Nanobody variants against E. coli single-stranded DNA-binding protein

The target was the SSB domain of Escherichia coli single-stranded DNA-binding protein, which coats exposed DNA strands during replication and repair. The site comprised a short helix, the neighbouring beta strands and a glycine-containing loop.

Target sequence: VNKVILVGNLGQDPEVRYMPNGGAVANITLATSESWRDKATGEMKEQTEWHRVVLFGKLAEVASEYLRKGSQVYIEGQLRTRKWTDQSGQDRYTTEVVVNVGGTMQ

Starting nanobody (VHH): EVQLVESGGGVVQPGGSLRLSCAASGFTFELSALYWYRQAAGIERELIASIDLDSDTKYVDSVKGRFTISRDNSENTMYLQMNSLRAEDTGLYYCAALFLHRDSGRYVISKYWGQGTLVTVSS

All structures and binding outcomes here came from computation, and none was measured. Residues are numbered sequentially along each chain, not by an antibody scheme.

In the starting model, the binder's CDR3 paired with a target strand through backbone hydrogen bonds, while CDR2 lay against target K58. This design was the first baseline, and replacements were carried forward only when a candidate outranked the baseline of the time.

The first candidate carried L98Y in CDR3, where the leucine had rested against target L59, V99 and N100. It ranked far worse than the baseline. No reliable binding pose emerged, perhaps because the longer, rigid tyrosine did not fit between helix and loop.

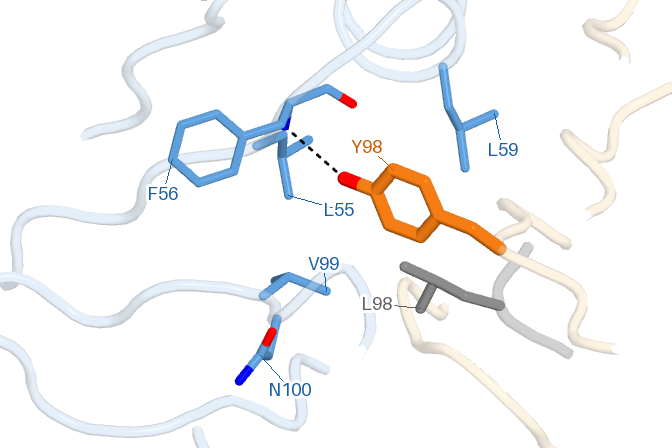
L98Y near target L59, V99 and N100, with the old side chain gray, the new one orange and target residues blue. In every panel, a dashed line is a polar contact in that particular model; some don't hold up in repeat predictions, and the text doesn't count them.

L100Y replaced a CDR3 leucine that touched target A63 and L67. This candidate underperformed badly in silico and could not be placed with confidence. That nonpolar patch may have lacked room for an aromatic ring.

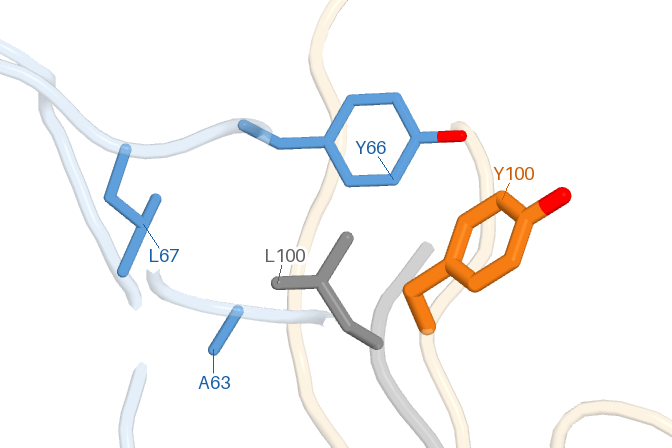
L100Y laid onto the baseline pose, beside target A63, Y66 and L67.

D52L and Y107H came together. Binder D52 in CDR2 had only grazed target K58, whereas Y107 in CDR3 lay against target Y66 and L67 and paired its backbone with target Q72 and Y74. The pair was predicted to be highly damaging, and the pose became uncertain. A smaller, more polar histidine might have covered the patch poorly, though neither replacement was tried alone.

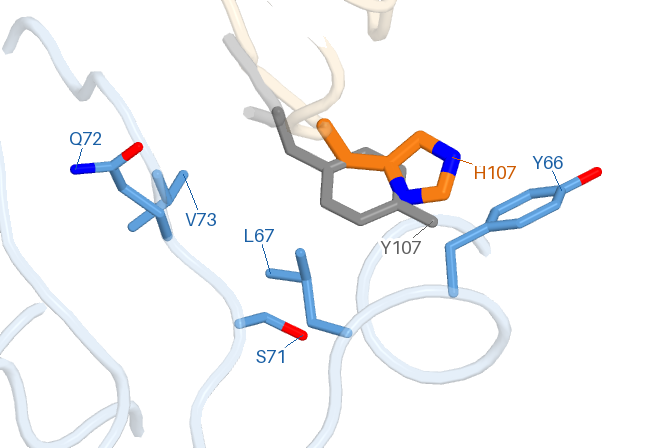
Y107H laid onto the baseline pose, beside target Y66, L67 and Q72.

L100F with Y107E changed the binder side chains covering target A63, Y66 and L67. The candidate ranked far worse, with no dependable pose. Placing a charge on a hydrophobic surface was a plausible cost, as was crowding by phenylalanine.

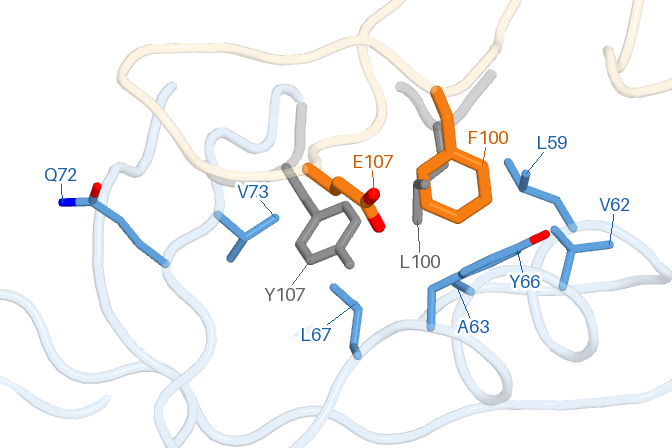
L100F and Y107E laid onto the baseline pose, near target A63, Y66 and L67.

L98W and L100K replaced both the leucine facing target L59, V99 and N100 and the one facing target A63 and L67. Together they strongly underperformed in silico, leaving no convincing complex. Tryptophan's bulk, lysine's charge or both may have been responsible.

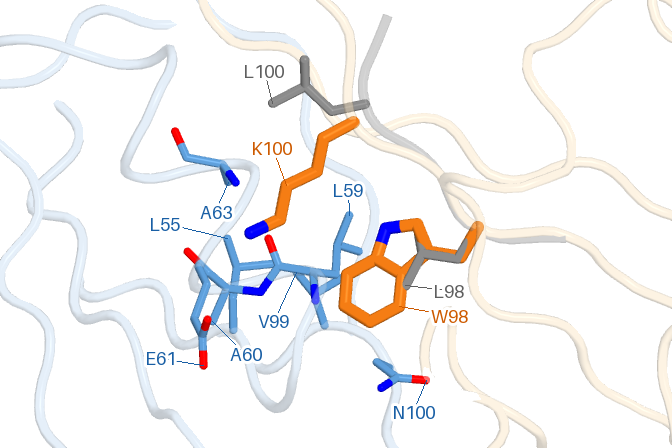
L98W and L100K laid onto the baseline pose, near target L59, A63 and V99.

Another candidate combined R106Y and Y107L in CDR3. The arginine had touched target Q72, and the tyrosine ring target Y66 and L67. It ranked far below the baseline, and its placement was unreliable. Losing the ring at 107 was a possible cause, but the effect of R106Y could not be separated.

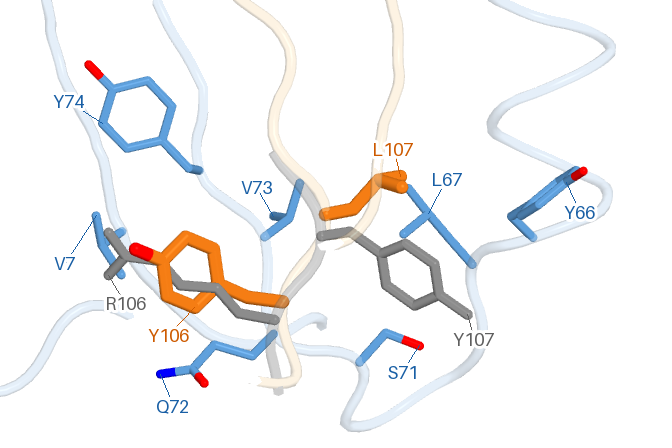
R106Y and Y107L with target Y66, L67, Q72 and Y74.

A33Y changed a CDR1 alanine that had no consistent contact with the target. It ranked far better and became the baseline. The tyrosine lay against target L59 and V101 and hydrogen-bonded to the backbone of target K58. The pose also shifted, with binder Y35 leaving target N100 to bond to the backbone of target V101 and touch G103. The large side chain probably filled space that alanine had left empty.

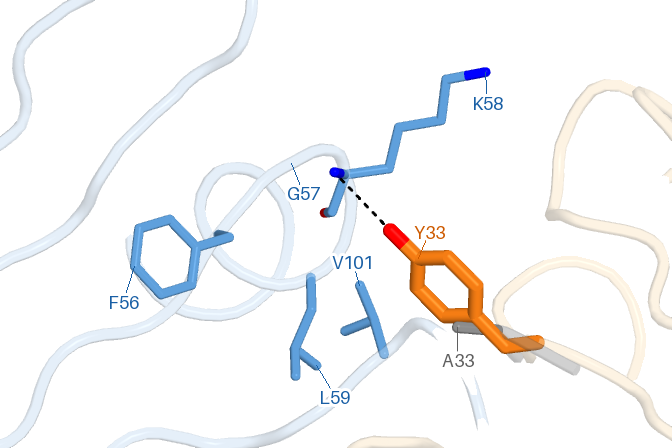
A33Y with target K58, L59 and V101.

Y33L was then paired with S110G, replacing that tyrosine and a CDR3 serine hydrogen-bonded to target E76. The combination was predicted to be very damaging. Leucine touched target K58 and L59 without a hydrogen bond, glycine made no lasting contact, and binder Y35 and Y37 lost their bonds to the target loop. The missing polar contacts likely mattered, although the share of each replacement was unclear.

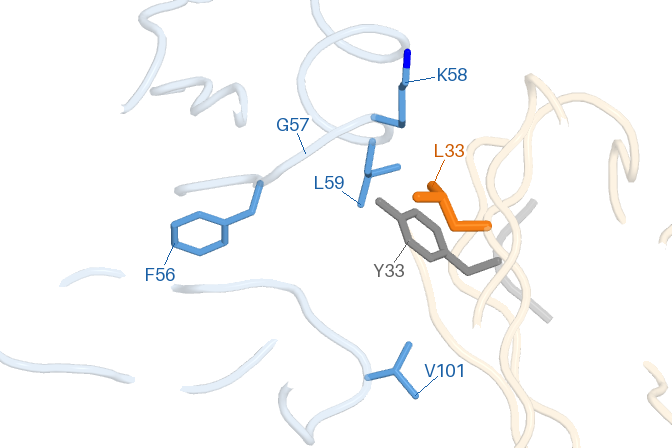
Y33L with target K58, L59 and V101.

S32A and R106I altered a CDR1 serine without regular target contact and the arginine now lying on target Q72 and Y74. This candidate outperformed the baseline in silico, and both replacements were kept. Binder A32 still made no steady contact, while I106 met target Q72 and V73, and binder Y107 also reached V73. Beta-branched isoleucine may have suited the strand pairing, but an indirect contribution from A32 remained possible.

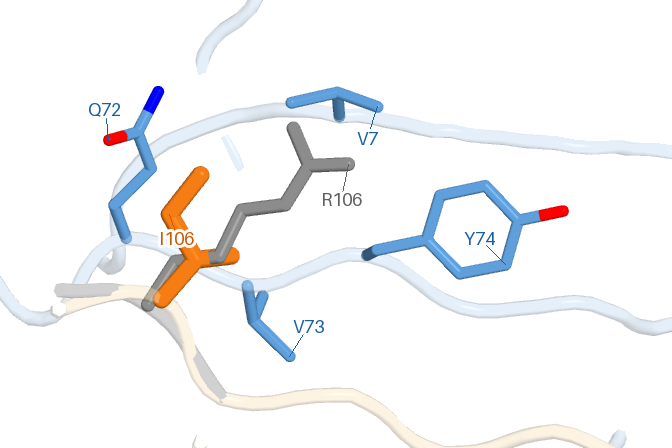
R106I with target Q72, V73 and Y74.

Next came I109Q with S110H. Binder I109 had sat among target L55, L59, I75 and V99, its backbone paired with target Y74 and E76, while the serine touched Y74 and bonded to E76. The candidate ranked far worse and gave no trustworthy pose. A polar amide in that hydrophobic cluster was a likely liability, though histidine may have added to it.

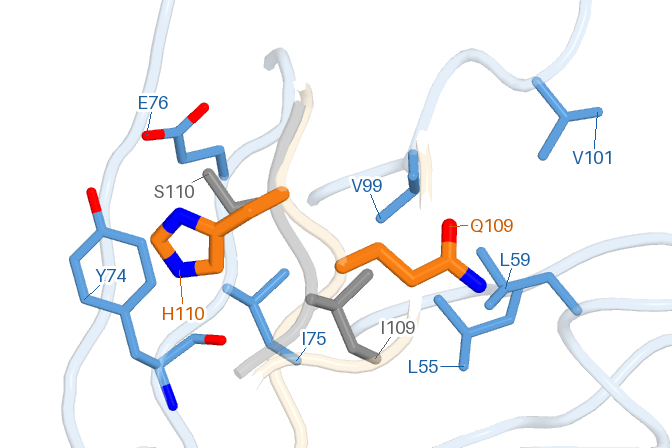
I109Q and S110H laid onto the baseline pose, near target L55, I75 and E76.

Y33V was combined with V108R. In this baseline, the tyrosine bonded to the backbone of target K58 and L59 and touched V101, and the CDR3 valine leaned on target Y74. The result was a large underperformance in silico. Arginine kept the Y74 contact, but binder V33 scarcely reached target V101, suggesting that the shortened side chain was the main cost.

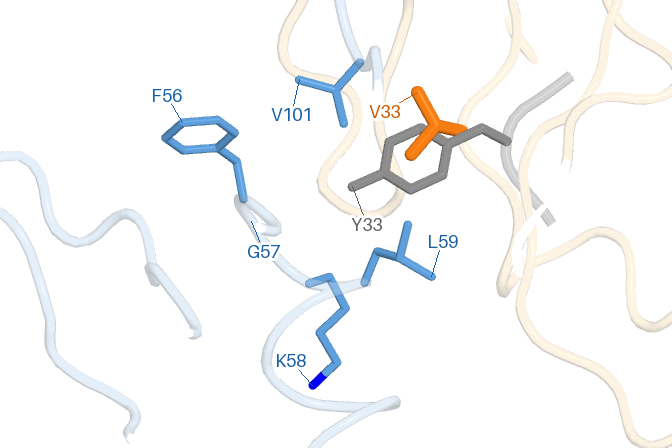
Y33V with target K58, L59 and V101.

I106Q and I109F replaced the isoleucine on target Q72 and V73 and the one among target L55, L59, I75 and V99. They were predicted to be severely damaging, and no pose was well supported. Phenylalanine might have overfilled the cluster despite being hydrophobic, or glutamine might have weakened the strand packing.

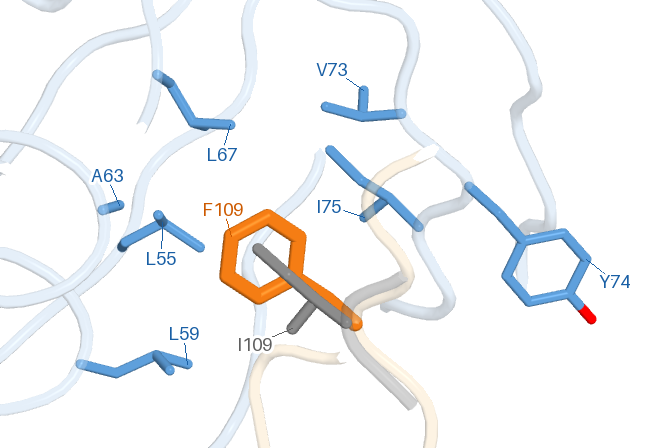
I109F with target L55, L59 and I75.

Y33F removed only the hydroxyl from the tyrosine that bonded to the backbone of target K58 and L59. It ranked far worse. The ring still touched both residues, but the hydrogen bonds and the packing against target V101 were gone. The hydroxyl therefore appeared to anchor the ring in a way that aromatic bulk alone could not.

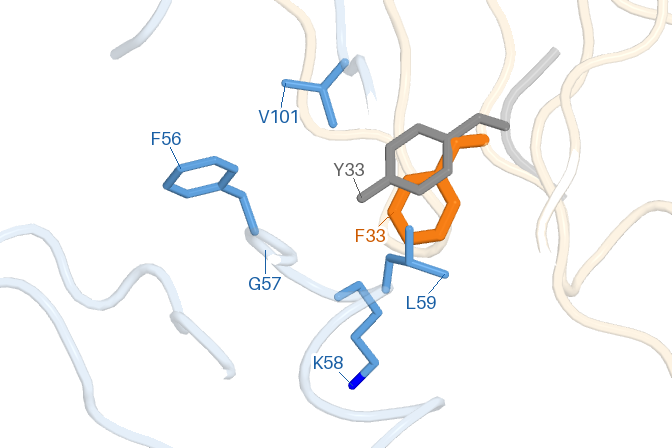
Y33F with target K58, L59 and V101.

L53V and I106V shortened a CDR2 leucine on target K58 and the isoleucine on target Q72 and V73. The pair was predicted to be tolerated, ranking about level with the baseline, which stayed in place. Both valines kept those contacts, probably explaining the small effect, although binder D54 lost a salt bridge to target K58.

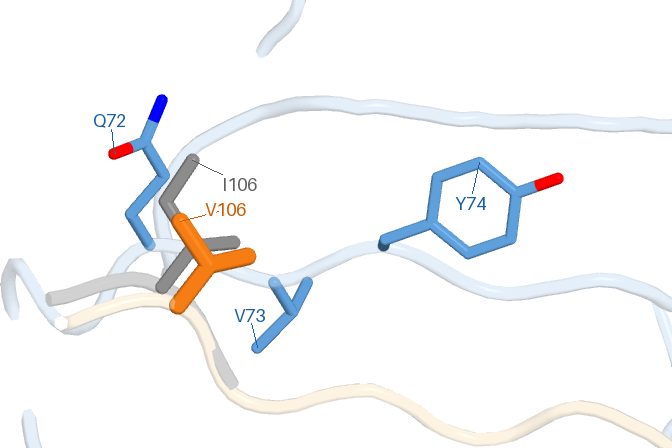
I106V with target Q72, V73 and Y74.

Y33L with V108R changed the tyrosine at target K58, L59 and V101 and the valine at target Y74. In silico, this candidate underperformed by a wide margin. Arginine stayed on Y74, but leucine reached only L59, and binder Y35 and Y37 lost their bonds to the target loop. Leucine apparently could not supply the reach or hydrogen bonding of tyrosine.

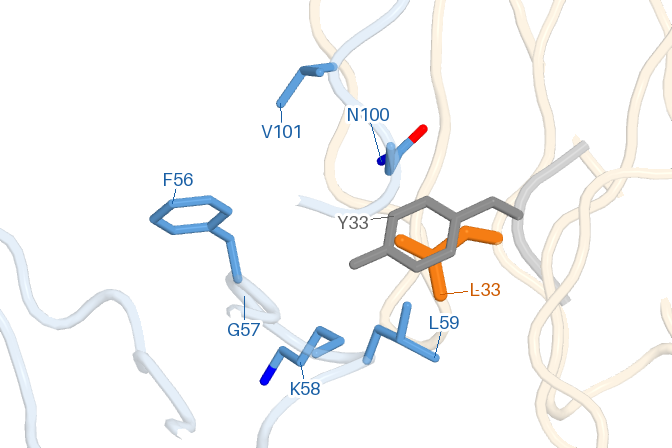
Y33L with target K58, L59, N100 and V101.

Y33V was also tried alone, replacing the ring that contacted target K58, L59 and V101. It ranked far worse. Valine held no stable contact, and binder Y35 and Y37 lost packing against target G103 and M105, respectively. This replacement thus seemed sufficient to explain its earlier result with V108R, leaving the arginine's own effect unknown.

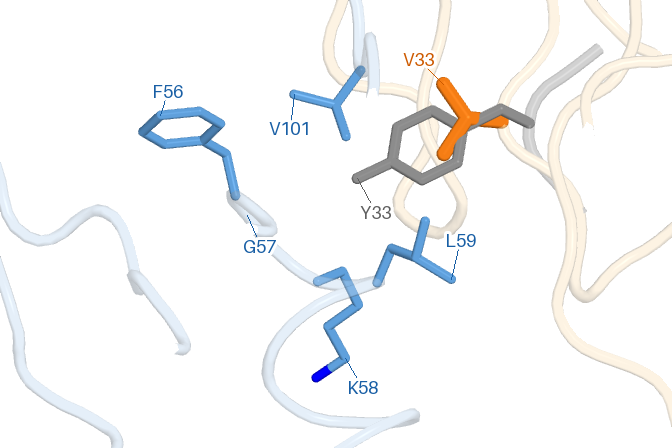
Y33V with target F56, K58, L59 and V101.

L53Q and S110K replaced the leucine on target K58 and the serine at target Y74 and E76. The pair was predicted to be advantageous and entered the baseline. Glutamine stayed against K58, lysine lay along Y74 and E76, and binder L100 gained target V62. Binder Y33 lost its contacts with target L59, and binder D54 its salt bridge. A positive charge near acidic E76 may have compensated, although no salt bridge was modelled there and neither replacement was isolated.

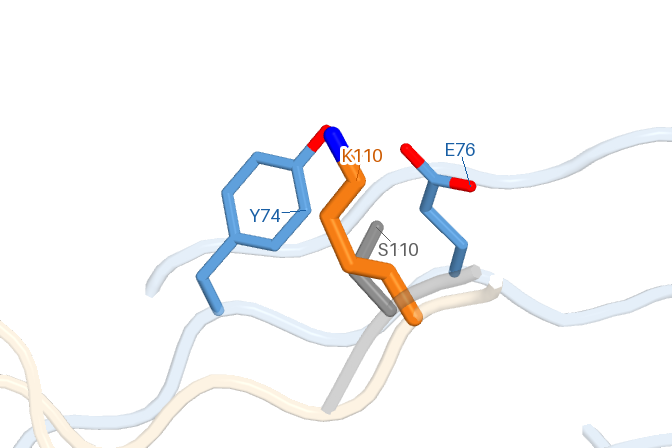
S110K with target Y74 and E76.

K110Y exchanged the lysine lying along target Y74 and E76 for an aromatic residue. It ranked worse, so lysine was retained. Tyrosine touched E76 but not Y74, consistent with a flexible, positively charged chain suiting this spot better.

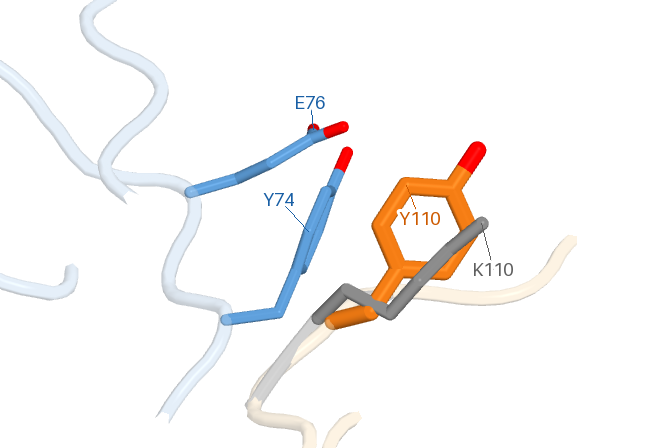
K110Y with target Y74 and E76.

The best design overall carried S32A, A33Y, L53Q, R106I and S110K. It ranked far better than the start and had a confidently predicted interface.

Final sequence: EVQLVESGGGVVQPGGSLRLSCAASGFTFELAYLYWYRQAAGIERELIASIDQDSDTKYVDSVKGRFTISRDNSENTMYLQMNSLRAEDTGLYYCAALFLHRDSGIYVIKKYWGQGTLVTVSS

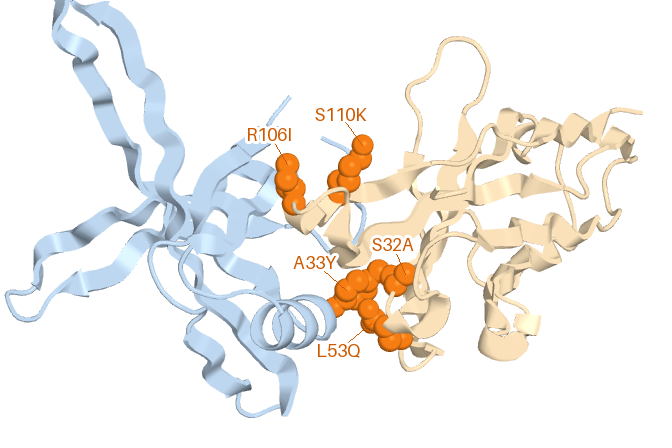
The final complex, with the target pale blue, the binder pale orange and side chains that differ from the start as orange spheres.

Against this target, the predictions favored a tyrosine at binder position 33, which in the final model covered target V101 and bonded to the backbone of target F56 and K58. Binder Y35 and Y37 held the backbone of the target loop. In CDR3, they favored keeping Y107 and I109, which paired with the target strand while covering hydrophobic surface, and the leucines at 98 and 100. Isoleucine or valine suited binder position 106 and lysine suited 110, while 53 accepted leucine, valine or glutamine, though most of that evidence came from paired replacements.

The predictions argued against phenylalanine or aliphatic residues at binder position 33, aromatic bulk at 98 and 100, and tyrosine in place of lysine at 110. Less certainly, since these were never tried alone, they also disfavored giving up Y107 or putting a polar or larger side chain at 109.